# Shaping a minibinder against an 8-oxo-dGTP diphosphatase

The target is an 8-oxo-dGTP diphosphatase from a Planctomycetota bacterium, a type of enzyme that breaks down oxidized nucleotides. Its binding site combines strands, flexible loops and helices, offering both hydrophobic and charged surfaces.

Target sequence: MTAPGISPDSPGGRPHAEVVAGALVRDGACLLCQRPGGSNMAGHWEFPGGKVKEGETLEEALRRELEEELGIEVSVGERLSTLEYSYPHLDITLHLFRCGEFEGEPRELYHTAITWLAPAEIDRASLVPSNLPFLDILPRSGEDIPSERP

Starting binder, a helical design of 79 residues: QRREEILALFRALVERHADADLETFIAILAAFYYALRRFFKENGGDEDAEDDVFDVYEYYGFDLIEEYLRLKAERERQQ

Folding the sequences together gives this model.
């Protein structure tokens, strides 16, 4: 016996979720975060964020997710991109925000690893597929100002 | 922990429904996703549990479909 049918609000009958992600920028680099998990598919990298909950604005969701996942307080900046991405089982609307100002030091409270990389240094093969278009919209160095402490 | 328990529930669907065609199997995954989220919402309003369901579904959904395809092919060879 199957459960009731797919939500009528999803194109093609798949579940849909609204998702936010942050491009945390510091000294020309963006923070990349490695997805947790124990499967052969674990270890893909992503811009940190998560699902928007009922009743939240996009900004509220991003601040909440980054505090929960990294332990920081962000000032959510401009929305850099909105895209639609479809998995066989899930449709998402994904919003990327610039987060150039934040308080605290990011920590691995959720992710297996975190690292700072200029967008040009990011290995496209290691990035979750939904995030690949973000590499086309970010500056190659993340900023125009290089780090003063090489 | 809860994510591992949720994943186990989704994996049970692979075993139970490997005979379904692919479109039907994906619909079953989606229906179970909604049912499990509704269960957590209605039984305490635990938003962390709802988030765990979404995280498992989003992250492992493709793996579950691949496991289904492998098991379906195996069963068809044993006919």
């Amino acid at each position: 016996m199957t459960a009731p049918g797919i939500s009528p609000d999803s194109p093609g009958g798949r579940p849909h979720a609204e998702v936010v992600a942050g491009a945390l920028v510091r000294d020309g680099a963006c923070l990349l975060c490695q997805r947790p998990g124990g499967s052969n598919m674990a270890g893909h990298w992503e811009f940190p964020g998560g699902k928007v909950k009922e009743g939240e604005t996009l900004e509220e969701a991003l601040r909440r997710e980054l505090e929960e996942e990294l332990g920081i307080e962000v000032s959510v900046g401009e929305r850099l991109s909105t895209l639609e991405y479809s998995y066989p089982h899930l449709d998402i609307t994904l919003h990327l925000f610039r987060c150039g100002e934040f308080e605290g030091e990011p920590r691995e409270l959720y992710h297996t690893a975190i690292t700072w990389l200029a967008p040009a240094e990011i290995d496209r093969a290691s990035l979750v597929p939904s995030n690949l278009p973000f590499l086309d919209i970010l500056p190659r160095s993340g900023e125009d100002i290089p780090s003063e402490r090489p | 922990q809860r994510r591992e328990e949720i994943l186990a529930l989704f994996r049970a669907l692979v075993e139970r429904h490997a005979d379904a065609d692919l479109e039907t199997f994906i619909a079953i995954l989606a229906a179970f996703y909604y049912a499990l989220r509704r269960f957590f919402k209605e039984n305490g309003g635990d938003e962390d549990a709802e988030d765990d369901v979404f995280d498992v579904y989003e992250y492992y959904g493709f793996d579950l479909i691949e496991e289904y395809l492998r098991l379906k092919a195996e069963r068809e060879r044993q006919q």

The binder initially meets the target through its second and third helices. Each trial makes a substitution in the parent, the best design so far, and is compared with it. All structures and outcomes here come from a prediction model and may not reflect real binding.

## 1. D63L

Is D63L predicted to damage binding? It is; binding suffers.

Asp63, on the binder's third helix, only grazes target Ser39, and leucine finds no steady partner. The binder shifts, losing the salt bridges from its Asp51 and Glu58 to target Lys53 and Arg35. A hydrophobic side chain seems to offer little at this polar edge, and Asp63 stays.

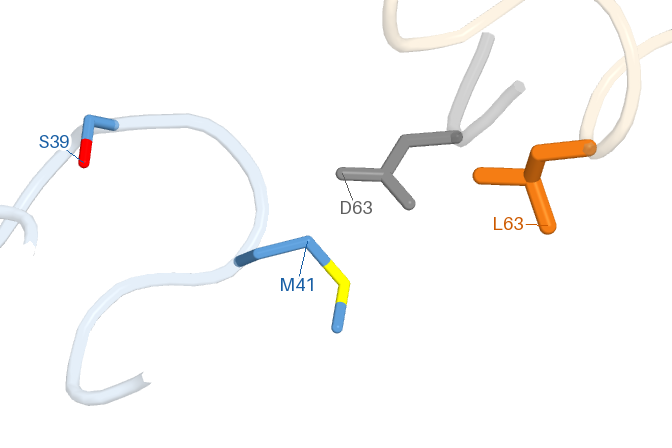
D63L near target Ser39 and Met41, with the old side chain gray, the new one orange and target residues blue. Throughout, dashed lines are the polar contacts of just the one model drawn; the text follows the consensus of the predictions, so the two can differ.

## 2. F62E

Is the F62E variant expected to keep, gain or lose binding? It is likely to gain.

Phe62, also on the third helix, rests against target Pro88. Glutamate keeps that contact and adds target Tyr87. Elsewhere, binder Ile26 and Ile65 settle against target His89 and Pro88, and binder Glu66 hydrogen-bonds to target Asn40. A slimmer side chain with a polar tip may let the helices seat better. F62E is carried forward.

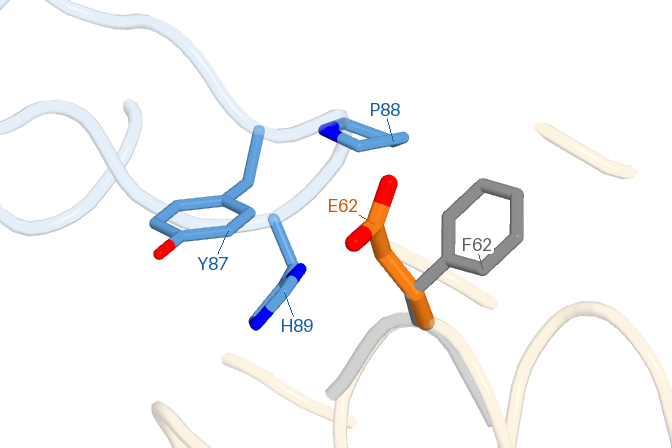
F62E beside target Tyr87, Pro88 and His89.

## 3. Q1S

In which direction does Q1S push predicted binding? Upward.

Neither glutamine nor serine at the binder's first position touches the target steadily, so the contacts do not explain the gain. Q1S joins F62E in the parent.

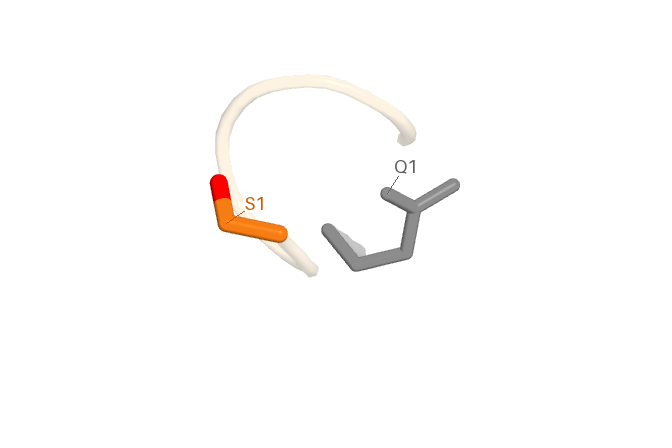
Q1S, with no target residue close enough to be drawn.

## 4. Y57F

In modelled binding, is Y57F an improvement or a regression? A large regression.

Tyr57, on the binder's third helix, nestles against target Pro15, His89 and Leu90. Its hydroxyl hydrogen-bonds to the backbone of that histidine, while its own backbone bonds to the histidine's side chain. Phenylalanine lacks only the hydroxyl, yet it makes no steady contact and the binder adopts a different pose. The hydroxyl probably holds the ring in register, and Tyr57 stays.

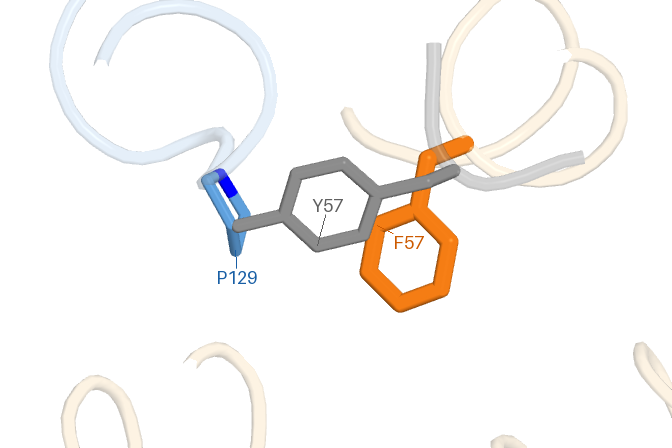
Y57F near target Pro129, with the old binder laid onto the new pose.

## 5. A27R

Does the model make A27R a gain, a loss or a wash? A wash.

In the parent, Ala27 on the second helix has no steady target contact. Arginine reaches target Gly12 but forms no salt bridge. Brushing a flexible loop apparently adds little, and the parent is unchanged.

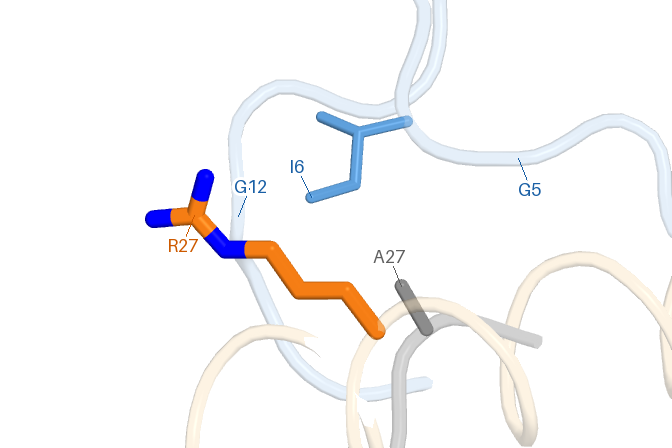
A27R near target Gly5, Ile6 and Gly12.

## 6. E62Y

Does E62Y harm expected binding? It does; binding weakens.

Binder Glu62 lies against target Tyr87 and Pro88, whereas tyrosine keeps only the proline, just as the original phenylalanine did. Both rings fare worse than glutamate, suggesting that this spot suits aromatic bulk poorly. Glu62 stays.

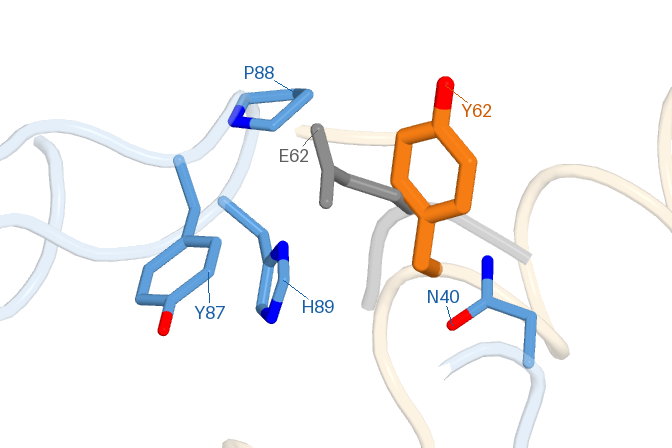
E62Y among target Asn40, Tyr87, Pro88 and His89.

## 7. E58K

Should the E58K variant keep, gain or lose predicted binding? It is likely to keep it.

Glu58, on the binder's third helix, hydrogen-bonds to target Tyr87 and packs against both that ring and target Leu90. Lysine gives up the bond but preserves the packing. Next door, binder Tyr59 loses its hydrogen bond to target Tyr110 and picks up target Met41. Since reversing the charge is tolerated, the side chain's carbon stem may matter more than its tip. The parent stands.

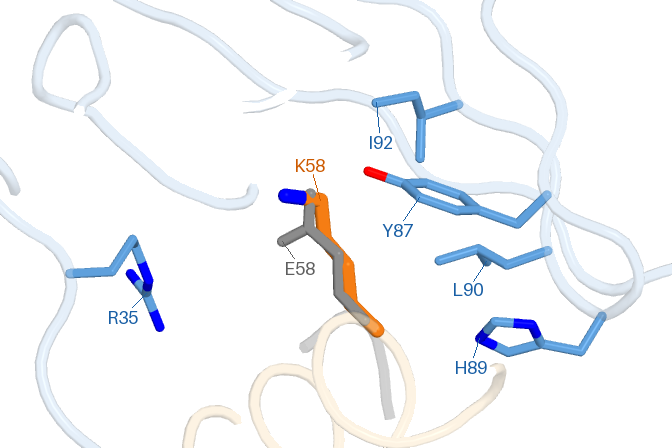
E58K among target Arg35, Tyr87, His89, Leu90 and Ile92.

## 8. E58Q

Which way does E58Q move computed binding? Nowhere; it stays about level.

Glutamine reproduces the glutamate's hydrogen bond to target Tyr87 and its packing on Tyr87 and Leu90. Binder Tyr60 moves a hydrogen bond from the backbone of target Gly38 to that of Gly37. Negative charge again looks dispensable at binder position 58, but with nothing gained, Glu58 remains.

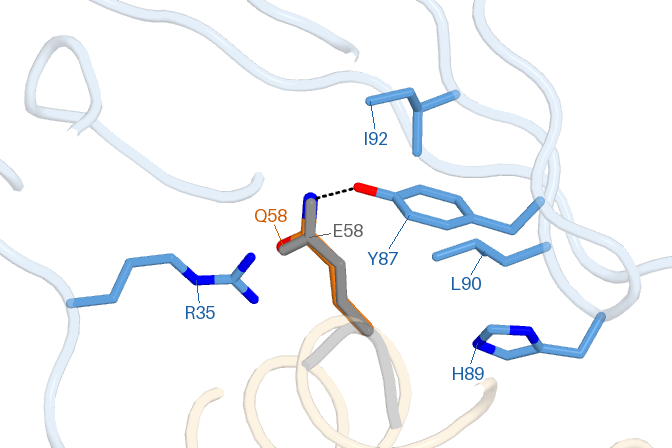
E58Q among target Arg35, Tyr87, His89, Leu90 and Ile92.

## 9. I65Y

Is I65Y modelled as an improvement or a regression over the parent? A regression.

Isoleucine and tyrosine both touch target Pro88 from this position on the third helix. With tyrosine, however, binder Glu62 loses that proline, binder Glu58 no longer packs on target Tyr87, and binder Tyr60 loses its bond to the target Gly38 backbone. The larger ring may disturb how its neighbors sit. Ile65 stays.

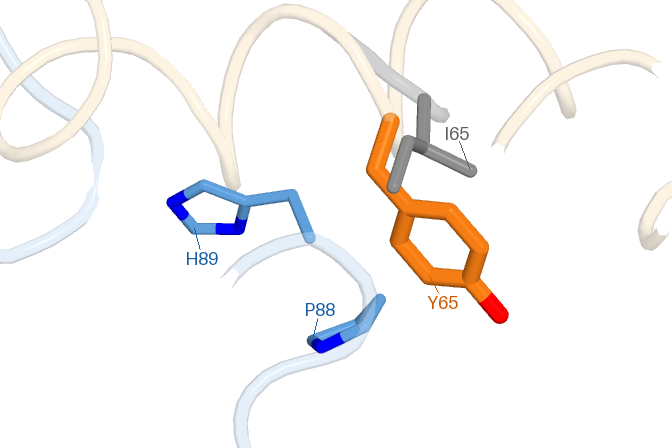
I65Y beside target Pro88 and His89.

## 10. F54H

For predicted binding, is F54H a gain, a loss or a wash? A large loss.

Phe54, on the binder's third helix, covers target Ala17, Lys51 and Leu90, all on strands. Histidine retains only the lysine, the pose shifts, and binder Tyr59 loses its hydrogen bond to target Tyr110. A smaller, more polar ring is probably a poor match for this hydrophobic patch. Phe54 stays.

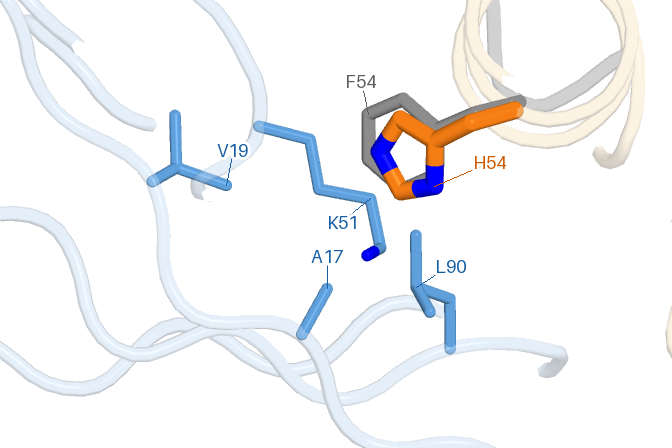
F54H beside target Ala17, Val19, Lys51 and Leu90.

## 11. Y60L

Is Y60L expected to hurt binding? It is; binding declines.

Tyr60, on the binder's third helix, lies along target Gly38 and Ser39 and hydrogen-bonds to their backbone. Leucine still touches the serine but cannot make those bonds, and the link from binder Tyr59 to target Tyr110 also goes. An exposed loop backbone likely favors a partner with reach and a polar tip. Tyr60 stays.

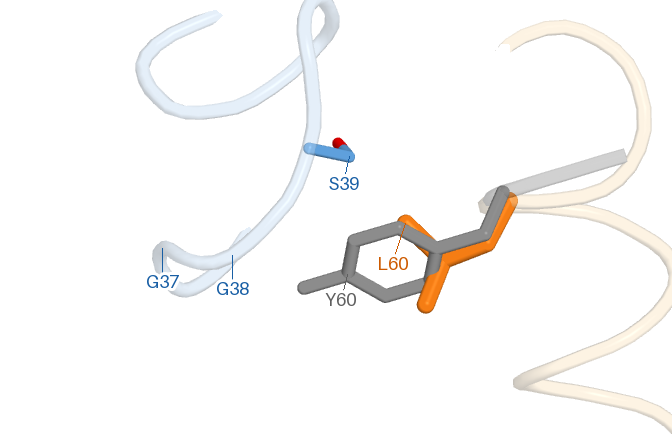
Y60L beside target Gly37, Gly38 and Ser39.

## 12. R3F

Will the R3F variant keep, gain or lose binding in the model? It is likely to keep it.

Arg3, on the binder's first helix, packs against target Tyr110 and hydrogen-bonds to it. Phenylalanine only skims that tyrosine, and binder Asp63 lets go of target Ser39 and Asn40. The even result suggests that none of these interactions is essential. The parent is retained.

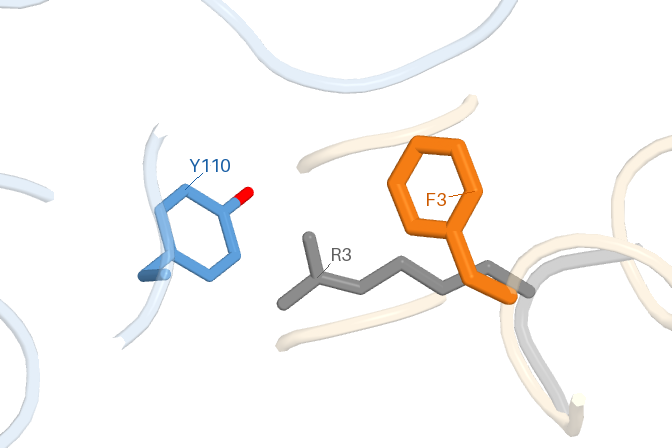
R3F beside target Tyr110.

## 13. E62K

In which direction does E62K push expected binding? Sharply downward.

Lysine abandons the glutamate's contacts with target Tyr87 and Pro88 and merely brushes target His89. The pose shifts, separating binder Ile26 from target His89 and breaking the salt bridge between binder Asp51 and target Lys53. New contacts, such as binder Tyr59 on target Asn40, do not compensate. Charge may matter here as well as shape, although no salt bridge at binder position 62 explains the preference. Glu62 stays.

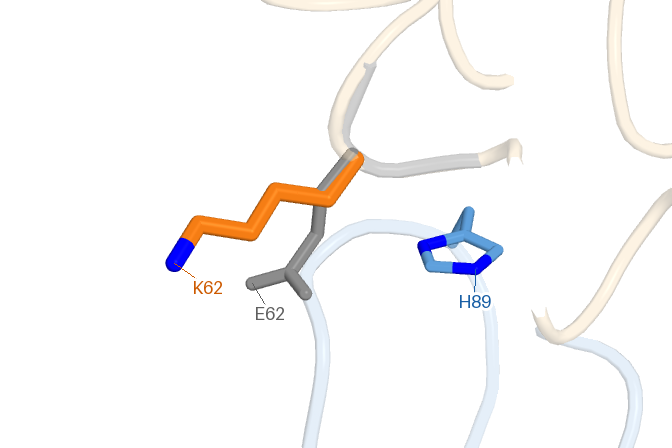
E62K near target His89, with the old binder laid onto the new pose.

## 14. Y33R

Compared with the parent, is Y33R a predicted improvement or regression? A large regression.

Tyr33, on the binder's second helix, rests on target Pro15. Arginine still touches the proline and, along with binder Arg37, forms a salt bridge to target Asp9. But the pose shifts: binder Ala30 and Tyr34 leave Pro15, and binder Glu58 stops packing on target Tyr87. The new charge pairs appear to come at the expense of more valuable packing. Tyr33 stays.

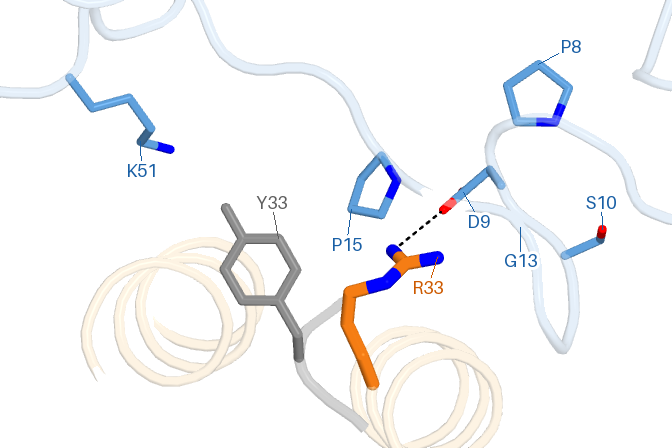
Y33R near target Pro8, Asp9, Ser10 and Pro15.

## 15. Y57E

Is Y57E computed to be a gain, a loss or a wash? A large loss.

Glutamate removes the ring that sits among target Pro15, His89 and Leu90, and the model can no longer place the binder reliably. With phenylalanine also faring badly, the position seems to need ring and hydroxyl together. Tyr57 stays.

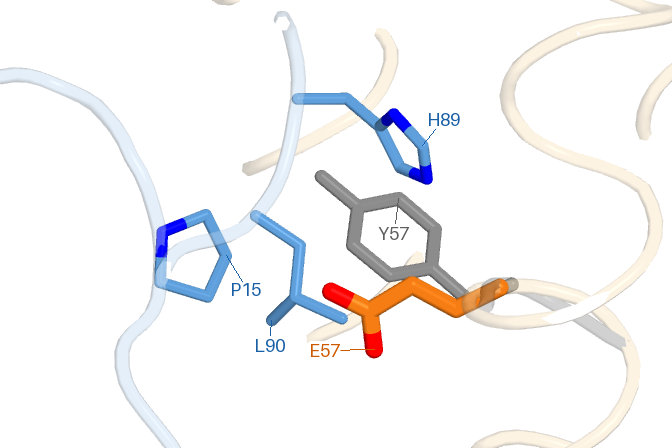
Y57E near target Pro15, His89 and Leu90, with the variant laid onto the earlier design's pose.

## 16. E58G

Does E58G damage modelled binding? It does; binding suffers.

Glycine loses the side-chain contacts with target Tyr87 and Leu90, offering only a hydrogen bond from its backbone to target His89. Binder Ile26 also comes away from that histidine. Lysine and glutamine preserve the packing and are tolerated, so the missing carbon stem is a plausible cause, though glycine may also loosen the helix. Glu58 stays.

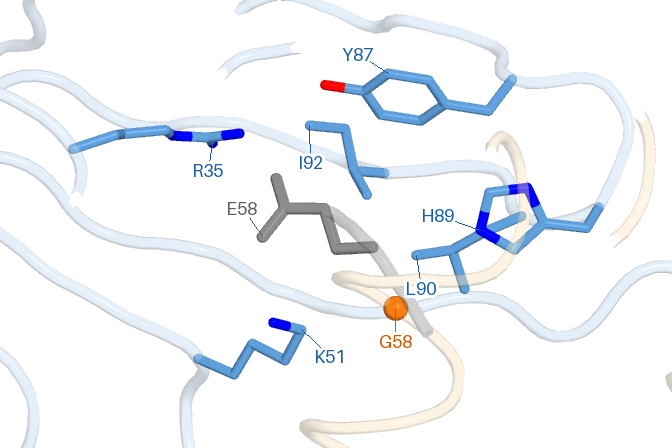
E58G among target Arg35, Tyr87, His89 and Leu90.

## 17. D55M

Is the D55M variant expected to keep, gain or lose binding? It is likely to lose a great deal.

Asp55, on the binder's third helix, makes only glancing contact with target Tyr110, yet methionine leaves the model without a trustworthy placement. So light a contact does not explain so large a drop. A longer, nonpolar side chain may simply not fit, and Asp55 stays.

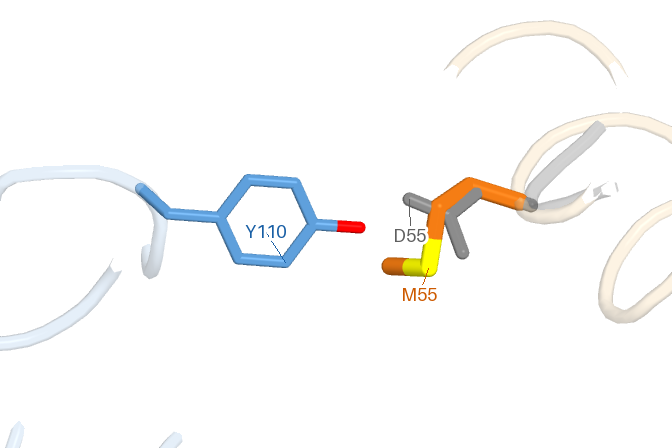
D55M near target Tyr110, with the variant laid onto the earlier design's pose.

## 18. R3L

Which way does R3L push predicted binding? Upward.

Leucine gives up the arginine's hydrogen bond to target Tyr110 but still packs on the ring and adds target Pro36, which binder Tyr59 now touches too. Binder Tyr60 and Asp63 lose some contact with the target's Gly38 to Asn40 stretch. Since phenylalanine brings no gain, the benefit probably comes from leucine's compact, branched shape rather than from hydrophobicity alone. R3L is carried forward.

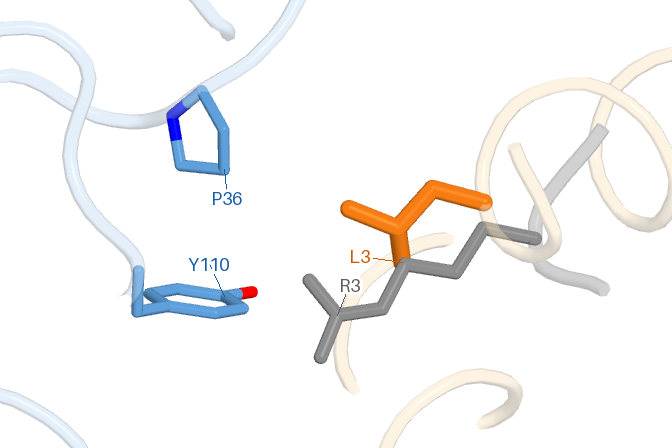
R3L beside target Pro36 and Tyr110.

## The resulting design

The best design carries Q1S/R3L/F62E. It is predicted to bind far better than the starting design, and its interface is modelled with confidence.

Final binder sequence: SRLEEILALFRALVERHADADLETFIAILAAFYYALRRFFKENGGDEDAEDDVFDVYEYYGEDLIEEYLRLKAERERQQ

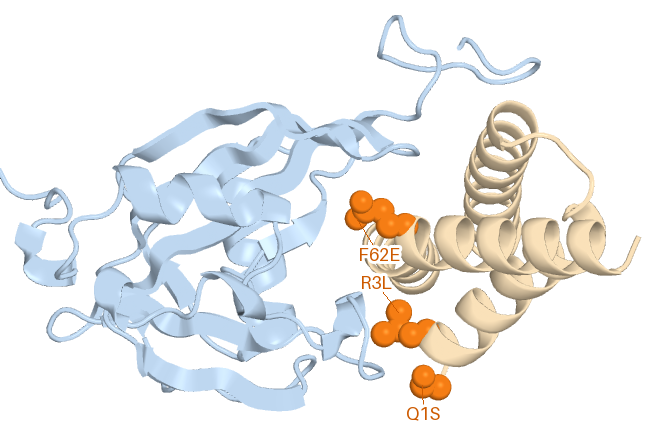
The final complex, with the target pale blue, the binder pale orange and the side chains that differ from the start as orange spheres.

## What this target wants

The predictions favor an interface carried by the binder's aromatic residues. Phe54 covers target Ala17, Val19, Lys51 and Leu90. Tyr57 needs both its ring and its hydroxyl beside target His89, and Tyr33 joins it on target Pro15. Tyrosine is also preferred over leucine at binder position 60, facing a target loop.

Around these anchors, the model favors a side chain at binder position 58 long enough to lie on target Tyr87 and Leu90, whatever its charge. It prefers glutamate at 62 and isoleucine at 65 against target Pro88, and leucine at 3 against target Pro36 and Tyr110. Binder Asp55, which ends up hydrogen-bonded to that tyrosine, is best kept, as is Asp63. Serine at binder position 1 helps for no visible reason.

The predictions argue against aromatic rings at binder positions 62 and 65, lysine at 62, glycine at 58, and hydrophobic replacements for Asp55 and Asp63. They also warn against trading an aromatic anchor for a polar or charged residue, even when the exchange creates a salt bridge.